The target is a HicB-like antitoxin domain-containing protein from Candidatus Daviesbacteria. The site combines a helical face, the edge of a neighbouring strand and adjoining loops, and the binder is a 94-residue miniprotein. Nothing here is measured: all structures and effects are predictions.

Target sequence: MGAAGKEVYATLLTIILNLSQKSHAVAKNLWYTNSMIKKKLLKYTVIYTEEPEEGFTVTVPSLPGCVTYGKNLKEAEKMAKEAIELYLESLKAHEETIPEGNKSFIGSVDLEFPYANA

Starting binder: MIKVDIMVSKGGNFLLIRVARPGEEPVYFVFNKKIKKGFLERIYEKYKRRFETVYVPEMNLLEVTVRNEEELREVLEEVARRAGLPQLVEEVLQ

This is the structural model for those sequences.
């Protein structure tokens, strides 16, 4: 093979290697996705805040900006699940770390505070 | 360059906006609104020849790359208009 033939083979090999690297990345992502299809339970702490008129606002401490609403607790939970799933999909699309959602705790602090008569 | 992600939930009940400015952590906003079919496609068709766009229908994702805050506001205004979310622009750009 002449010099032109060597250059064609080198170019083809480079293309094949690039496709192989993409195939390995896709295969790794597909293999990881198949593991996720086996349904790992993810838990996220949520905070329900009762609204003055009706319903509940749901916030997710580990996912800043994830705020939802439902007219009752059942709807609020359903809406929260959909919103959380959307947020996690965005994190995955950008290969960002998915926060662990169950390391938060709800607690109370009692204190006496002087203020004016009611 | 500023990257704006626009995503719709599989149930169609949520719109997610992700804004990634150079040198800053991305900021996320989720809006509760029923989003009609074709929402992302129409925004894509409007901007595909003017801005760098990445449209991934399988993920209900459209990413638009803009040069500055004025272009960012323009894209957000179009998203807000089509979604029926008049508060969206001010919430994202606070």
């Amino acid at each position: 093979m002449g010099a032109a033939g060597k250059e064609v083979y080198a170019t083809l090999l480079t293309i094949i290697l690039n496709l192989s690297q993409k195939s390995h990345a896709v295969a790794k992502n597909l293999w990881y996705t198949n593991s996720m299809i086996k349904k790992k339970l993810l838990k996220y702490t949520v905070i329900y805040t009762e609204e003055p008129e009706e319903g509940f606002t749901v916030t997710v401490p580990s996912l800043p900006g994830c705020v939802t609403y439902g007219k009752n607790l059942k709807e609020a939970e359903k809406m929260a699940k959909e919103a959380i799933e959307l947020y996690l999909e965005s994190l995955k699309a950008h290969e960002e770390t998915i926060p662990e959602g169950n390391k938060s705790f709800i607690g109370s602090v009692d204190l006496e505070f002087p203020y004016a008569n009611a | 360059m500023i990257k704006v992600d626009i995503m719709v939930s599989k149930g169609g009940n949520f719109l997610l906006i992700r804004v990634a400015r150079p040198g800053e952590e991305p900021v996320y906003f989720v809006f509760n609104k029923k989003i009609k079919k074709g929402f992302l496609e129409r925004i894509y068709e409007k901007y595909k020849r003017r801005f760098e766009t990445v449209y991934v229908p399988e993920m209900n994702l459209l990413e638009v790359t803009v040069r500055n805050e004025e272009e960012l506001r323009e894209v957000l205004e179009e998203v807000a208009r089509r979604a029926g979310l008049p508060q969206l622009v001010e919430e994202v750009l606070q």

At the outset, binder M7, F14 and L16 lie against the target surface running from M79 to S90. The binder's loop from S9 to N13 hydrogen bonds to target E82, while binder V30 pairs backbones with target G65. Each round mutates the best design so far, called the reference. Mutations always refer to the binder.

In round 1, after F14M, predicted affinity is higher. On the binder's second strand, methionine touches the same target residues as phenylalanine: T68, M79, E82 and A83. Binder N32 also gains a hydrogen bond to target T68. A flexible chain may settle here more easily than a large ring. M14 enters the reference.

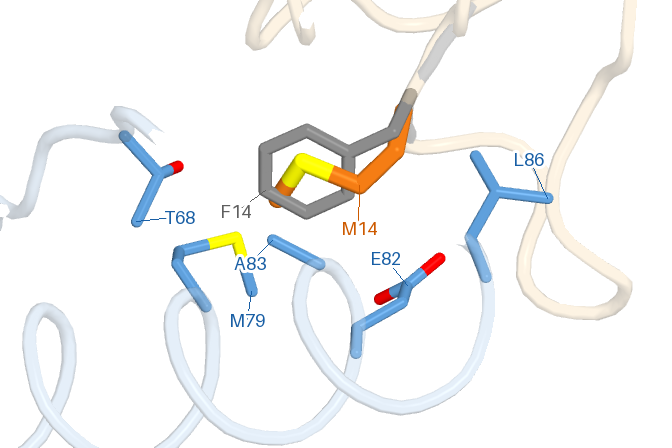
F14M beside target T68, M79, E82 and A83, with the old side chain gray, the new one orange and target residues blue. Throughout, dashed lines are the polar contacts of just the one model drawn; some don't hold up in repeat predictions, and the text doesn't count them.

Round 2 tests D5P, and engagement with the target likely fades sharply. Aspartate on the first strand hydrogen bonds to target H94, whereas proline only rests against it. Proline also lacks a backbone NH and may distort the strand. D5 stays.

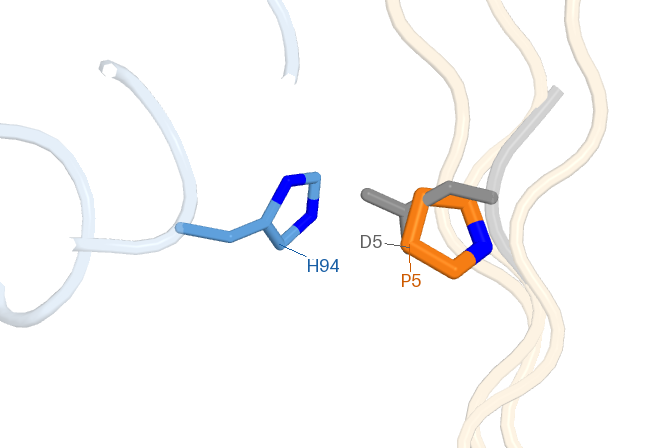
D5P near target H94, with the old binder laid onto the new pose.

Round 3 combines D5E, P26Y and Y28L, and binding probably deteriorates greatly. E5 keeps the hydrogen bond to target H94 and adds one to S90, while Y26 leans on target L91 and E96. However, L28 gives up tyrosine's contact with target L91 and hydrogen bond to E96, and binder L16 loses target Y87. These losses may outweigh the gains, but no single mutation can be blamed. None is kept.

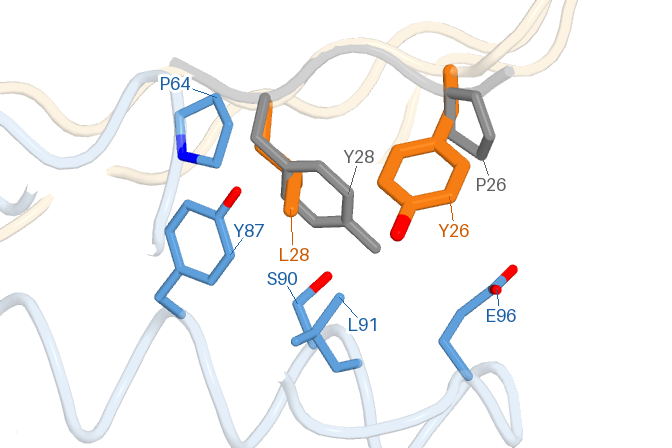
Y28L and P26Y beside target Y87, S90, L91 and E96.

With S9L in round 4, predicted binding trails far behind the reference. The loop serine hydrogen bonds to target E82 and sits against L86. The variant cannot be placed reliably on the target, so its contacts are unknown, but leucine plausibly crowds a tight spot. S9 remains.

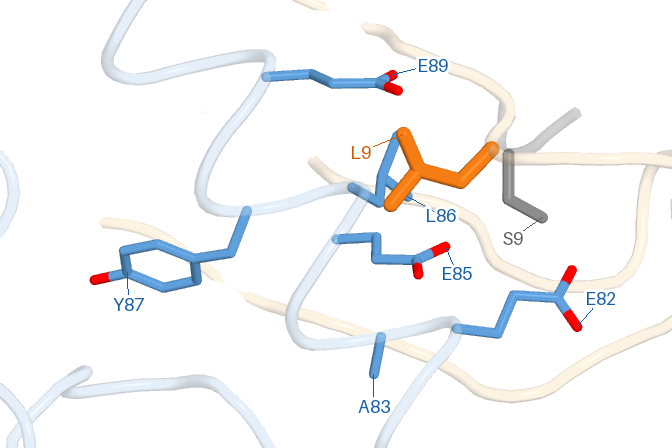
S9L near target E82 and L86, with the variant laid onto the earlier design's pose.

After N32V in round 5, computed affinity is much lower. Asparagine on the third strand hydrogen bonds to target T68 and the backbone of Y69. Valine merely touches T68, and binder N13 loses its hold on target E82. A short side chain branching close to the backbone may fit poorly here. The mutation is dropped.

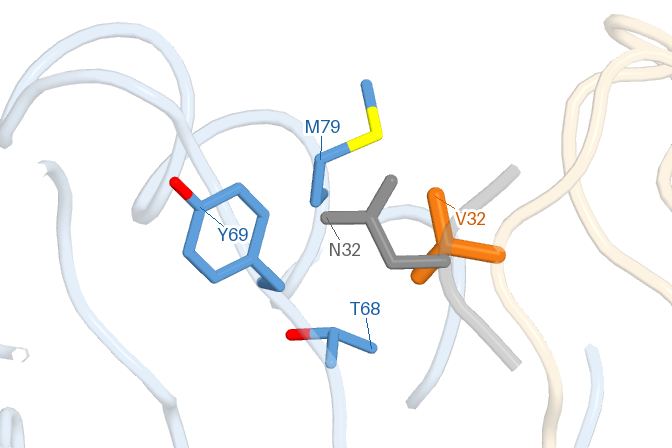
N32V beside target T68, Y69 and M79.

Round 6 brings R18K, and engagement likely weakens greatly. Lysine preserves this second-strand position's salt bridge to target E96 but loses arginine's contact with H94. Binder N13 also loosens from target E82. Charge alone thus seems insufficient, perhaps because arginine's flat guanidinium group suits the histidine ring. R18 stays.

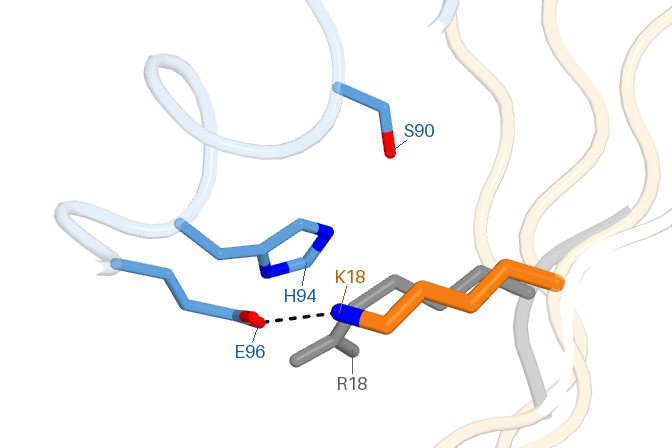
R18K near target S90, H94 and E96.

For Y28R in round 7, binding probably improves. On the third strand, arginine retains tyrosine's contacts with target Y87 and L91 and replaces the hydrogen bond to E96 with a salt bridge. It also hydrogen bonds to the side chain and backbone of target S90. A flat, polar group on a long stem appears to suit this mixed surface. The reference now carries M14 and R28.

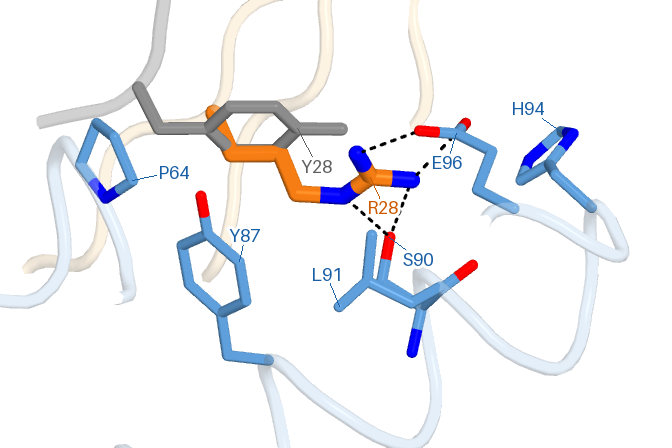
Y28R among target Y87, S90, L91 and E96.

Round 8 joins L16V, R28K and V54A, and modelled binding falls well short of the reference. On the second strand, the shorter V16 keeps target L86 but loses Y87 and S90. K28 retains the bridge to target E96 but also loses S90, and position 54 has no lasting target contact either way. Elsewhere, binder K10 loses a salt bridge to target E89. Thinner coverage of the helix is a plausible cause, and the set is discarded.

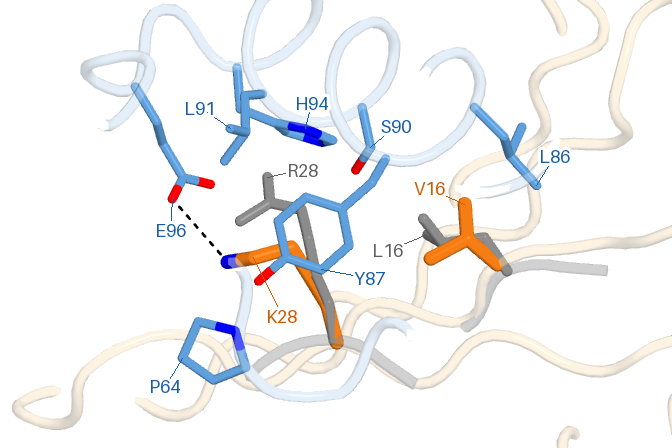
R28K and L16V beside target L86, Y87, S90 and E96.

After N32D in round 9, predicted affinity is about the same. Aspartate, shaped much like asparagine, keeps the hydrogen bond to target T68 and makes one to the Y69 backbone, while binder G12 loses its bond to target E82. The charge seems tolerated, but N32 remains.

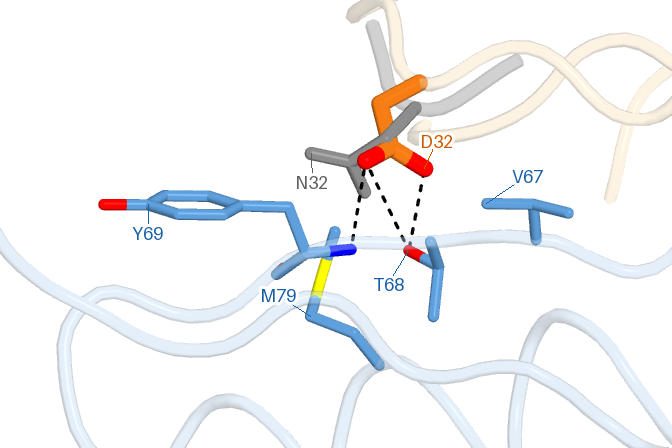
N32D next to target V67, T68 and Y69.

Round 10 applies S9E, R18K and R28E, and engagement likely drops steeply. No dependable bound arrangement emerges. The new glutamates would face target E82 and E96, suggesting repulsion, but R18K is already costly alone, so their share is uncertain. All are rejected.

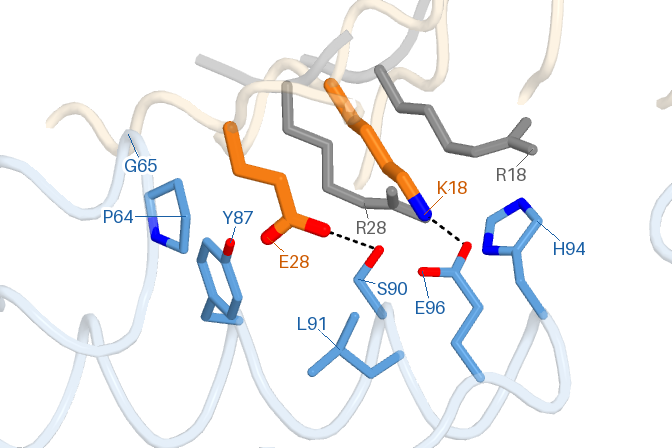
R28E and R18K near target S90, H94 and E96.

With N13G, R28D and E58P in round 11, binding probably suffers badly. Again, the binder's placement is uncertain. Glycine removes a loop side chain that contacts target M79 and E82, and aspartate would put a negative charge near target E96. Proline replaces a loop residue that only grazes target K28 and W31. Their effects cannot be separated, and the reference stands.

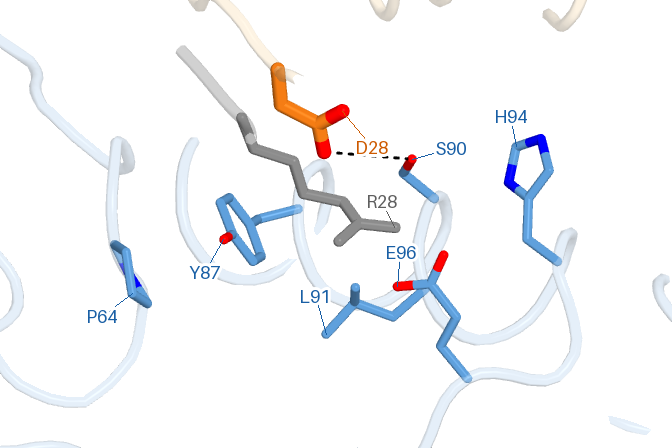
R28D near target Y87, S90 and E96.

Round 12 introduces S9A, M14L and M59V, and computed binding resembles that of the reference. A9 gives up the hydrogen bond to target E82, and L14 loses target T68 but keeps M79, E82 and A83. In a loop, V59 exchanges target W31 and A93 for Y9 and L13. Compensation is possible, but smallness may matter more than the hydroxyl at binder position 9. Nothing is carried forward.

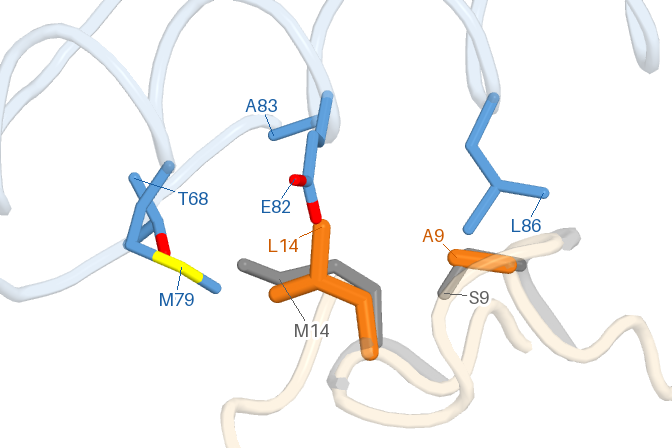
M14L and S9A beside target M79, E82, A83 and L86.

After N32L in round 13, expected affinity is essentially unchanged. Leucine trades the hydrogen bond to target T68 for contact with Y69 and M79. Polarity therefore seems optional, and valine's earlier loss may reflect its shape or shorter reach. N32 stays.

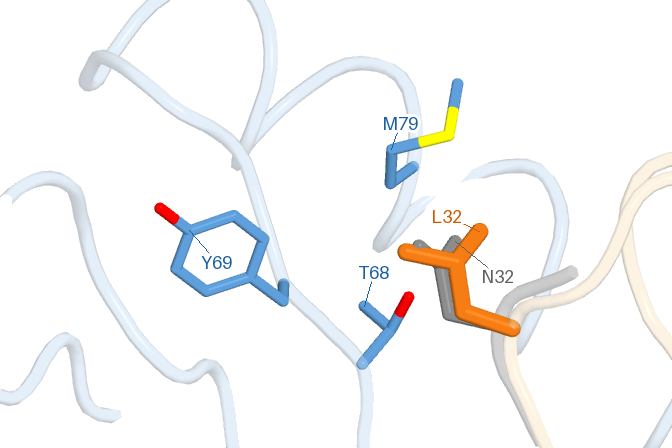
N32L beside target T68, Y69 and M79.

Round 14 combines M14H, N32H and F51Y, and engagement likely intensifies. H14 stays against target M79, E82 and A83 while adding hydrogen bonds to T68 and E82. H32 loses asparagine's hydrogen bond but spreads across target T68, Y69 and M79. Loop position 51 has no persistent target contact before or after. Compact, polar rings may suit this partly hydrophobic patch, though credit belongs to the whole set, which enters the reference.

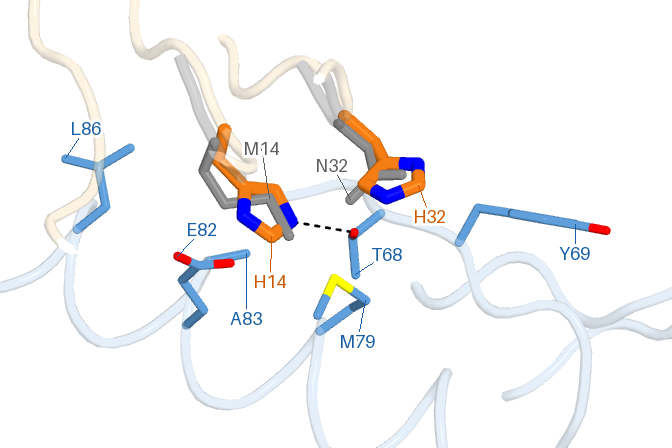
M14H and N32H among target T68, Y69, M79 and E82.

For N13Q, L16V and P26V in round 15, binding probably deteriorates. Q13 still touches target M79 and E82, but bonds to E82 through its backbone rather than its side chain. V16 loses target Y87, and position 26 still only brushes target E96. Binder G11 and R28 also lose hydrogen bonds, despite new contacts nearby. L16V again accompanies a decline, though it is never tested alone. The reference is retained.

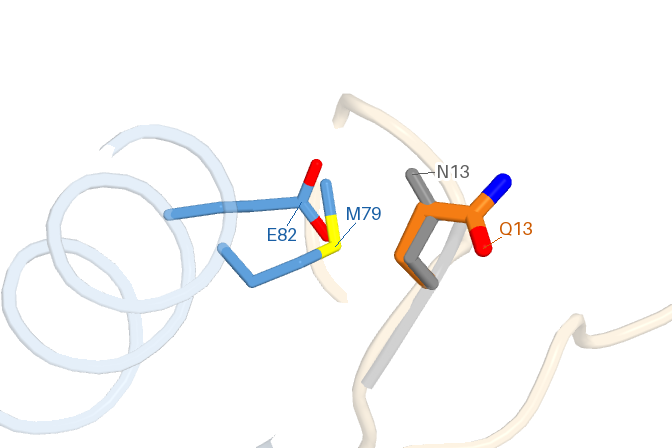
N13Q beside target M79 and E82.

With R28H in round 16, predicted binding is on a par with the reference. Histidine keeps target Y87 but loses S90, L91 and the bridge to E96, while binder R18 gains a hydrogen bond to target H94. The contacts do not readily explain the tie, which suggests that arginine's extra interactions are dispensable in this design. R28 is kept.

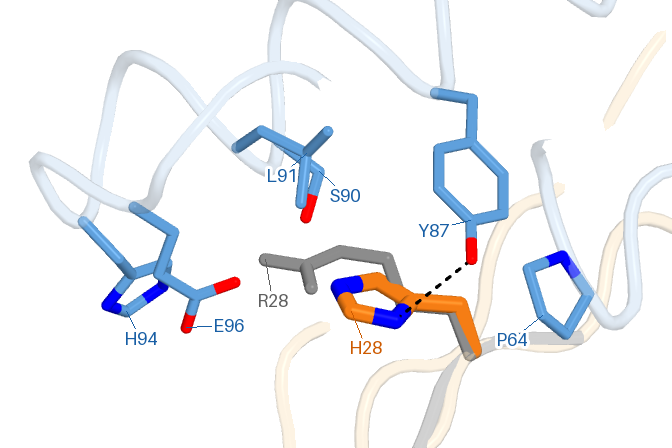
R28H near target Y87, S90, L91 and E96.

The best design overall comes from round 14 and differs from the start by F14H, Y28R, N32H and F51Y. It is predicted to bind far better than the starting design, with a confidently modelled interface.

Final binder: MIKVDIMVSKGGNHLLIRVARPGEEPVRFVFHKKIKKGFLERIYEKYKRRYETVYVPEMNLLEVTVRNEEELREVLEEVARRAGLPQLVEEVLQ

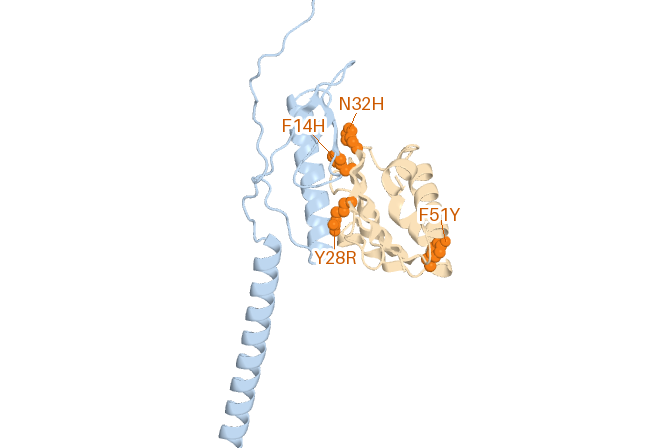
The final complex, with the target pale blue, the binder pale orange and side chains that differ from the start as orange spheres.

Against this target, the predictions favor hydrophobic coverage of the helix with polar contacts at either end. Binder M7 and L16 cover the area around target L86 and S90, while binder V30 pairs with the backbone of target G65. Near target T68, M79 and E82, the best design uses histidines at binder positions 14 and 32, with a small residue at 9 and asparagine at 13. Position 32 also accepts asparagine, aspartate or leucine. Near target H94 and E96, the predictions favor binder D5, arginine at 18, and arginine or histidine at 28.

They argue against proline at binder position 5, bulk at 9, lysine at 18 and valine at 32. Shortening L16 and placing an acid at 28 also look unfavorable, although that evidence comes only from combined mutations.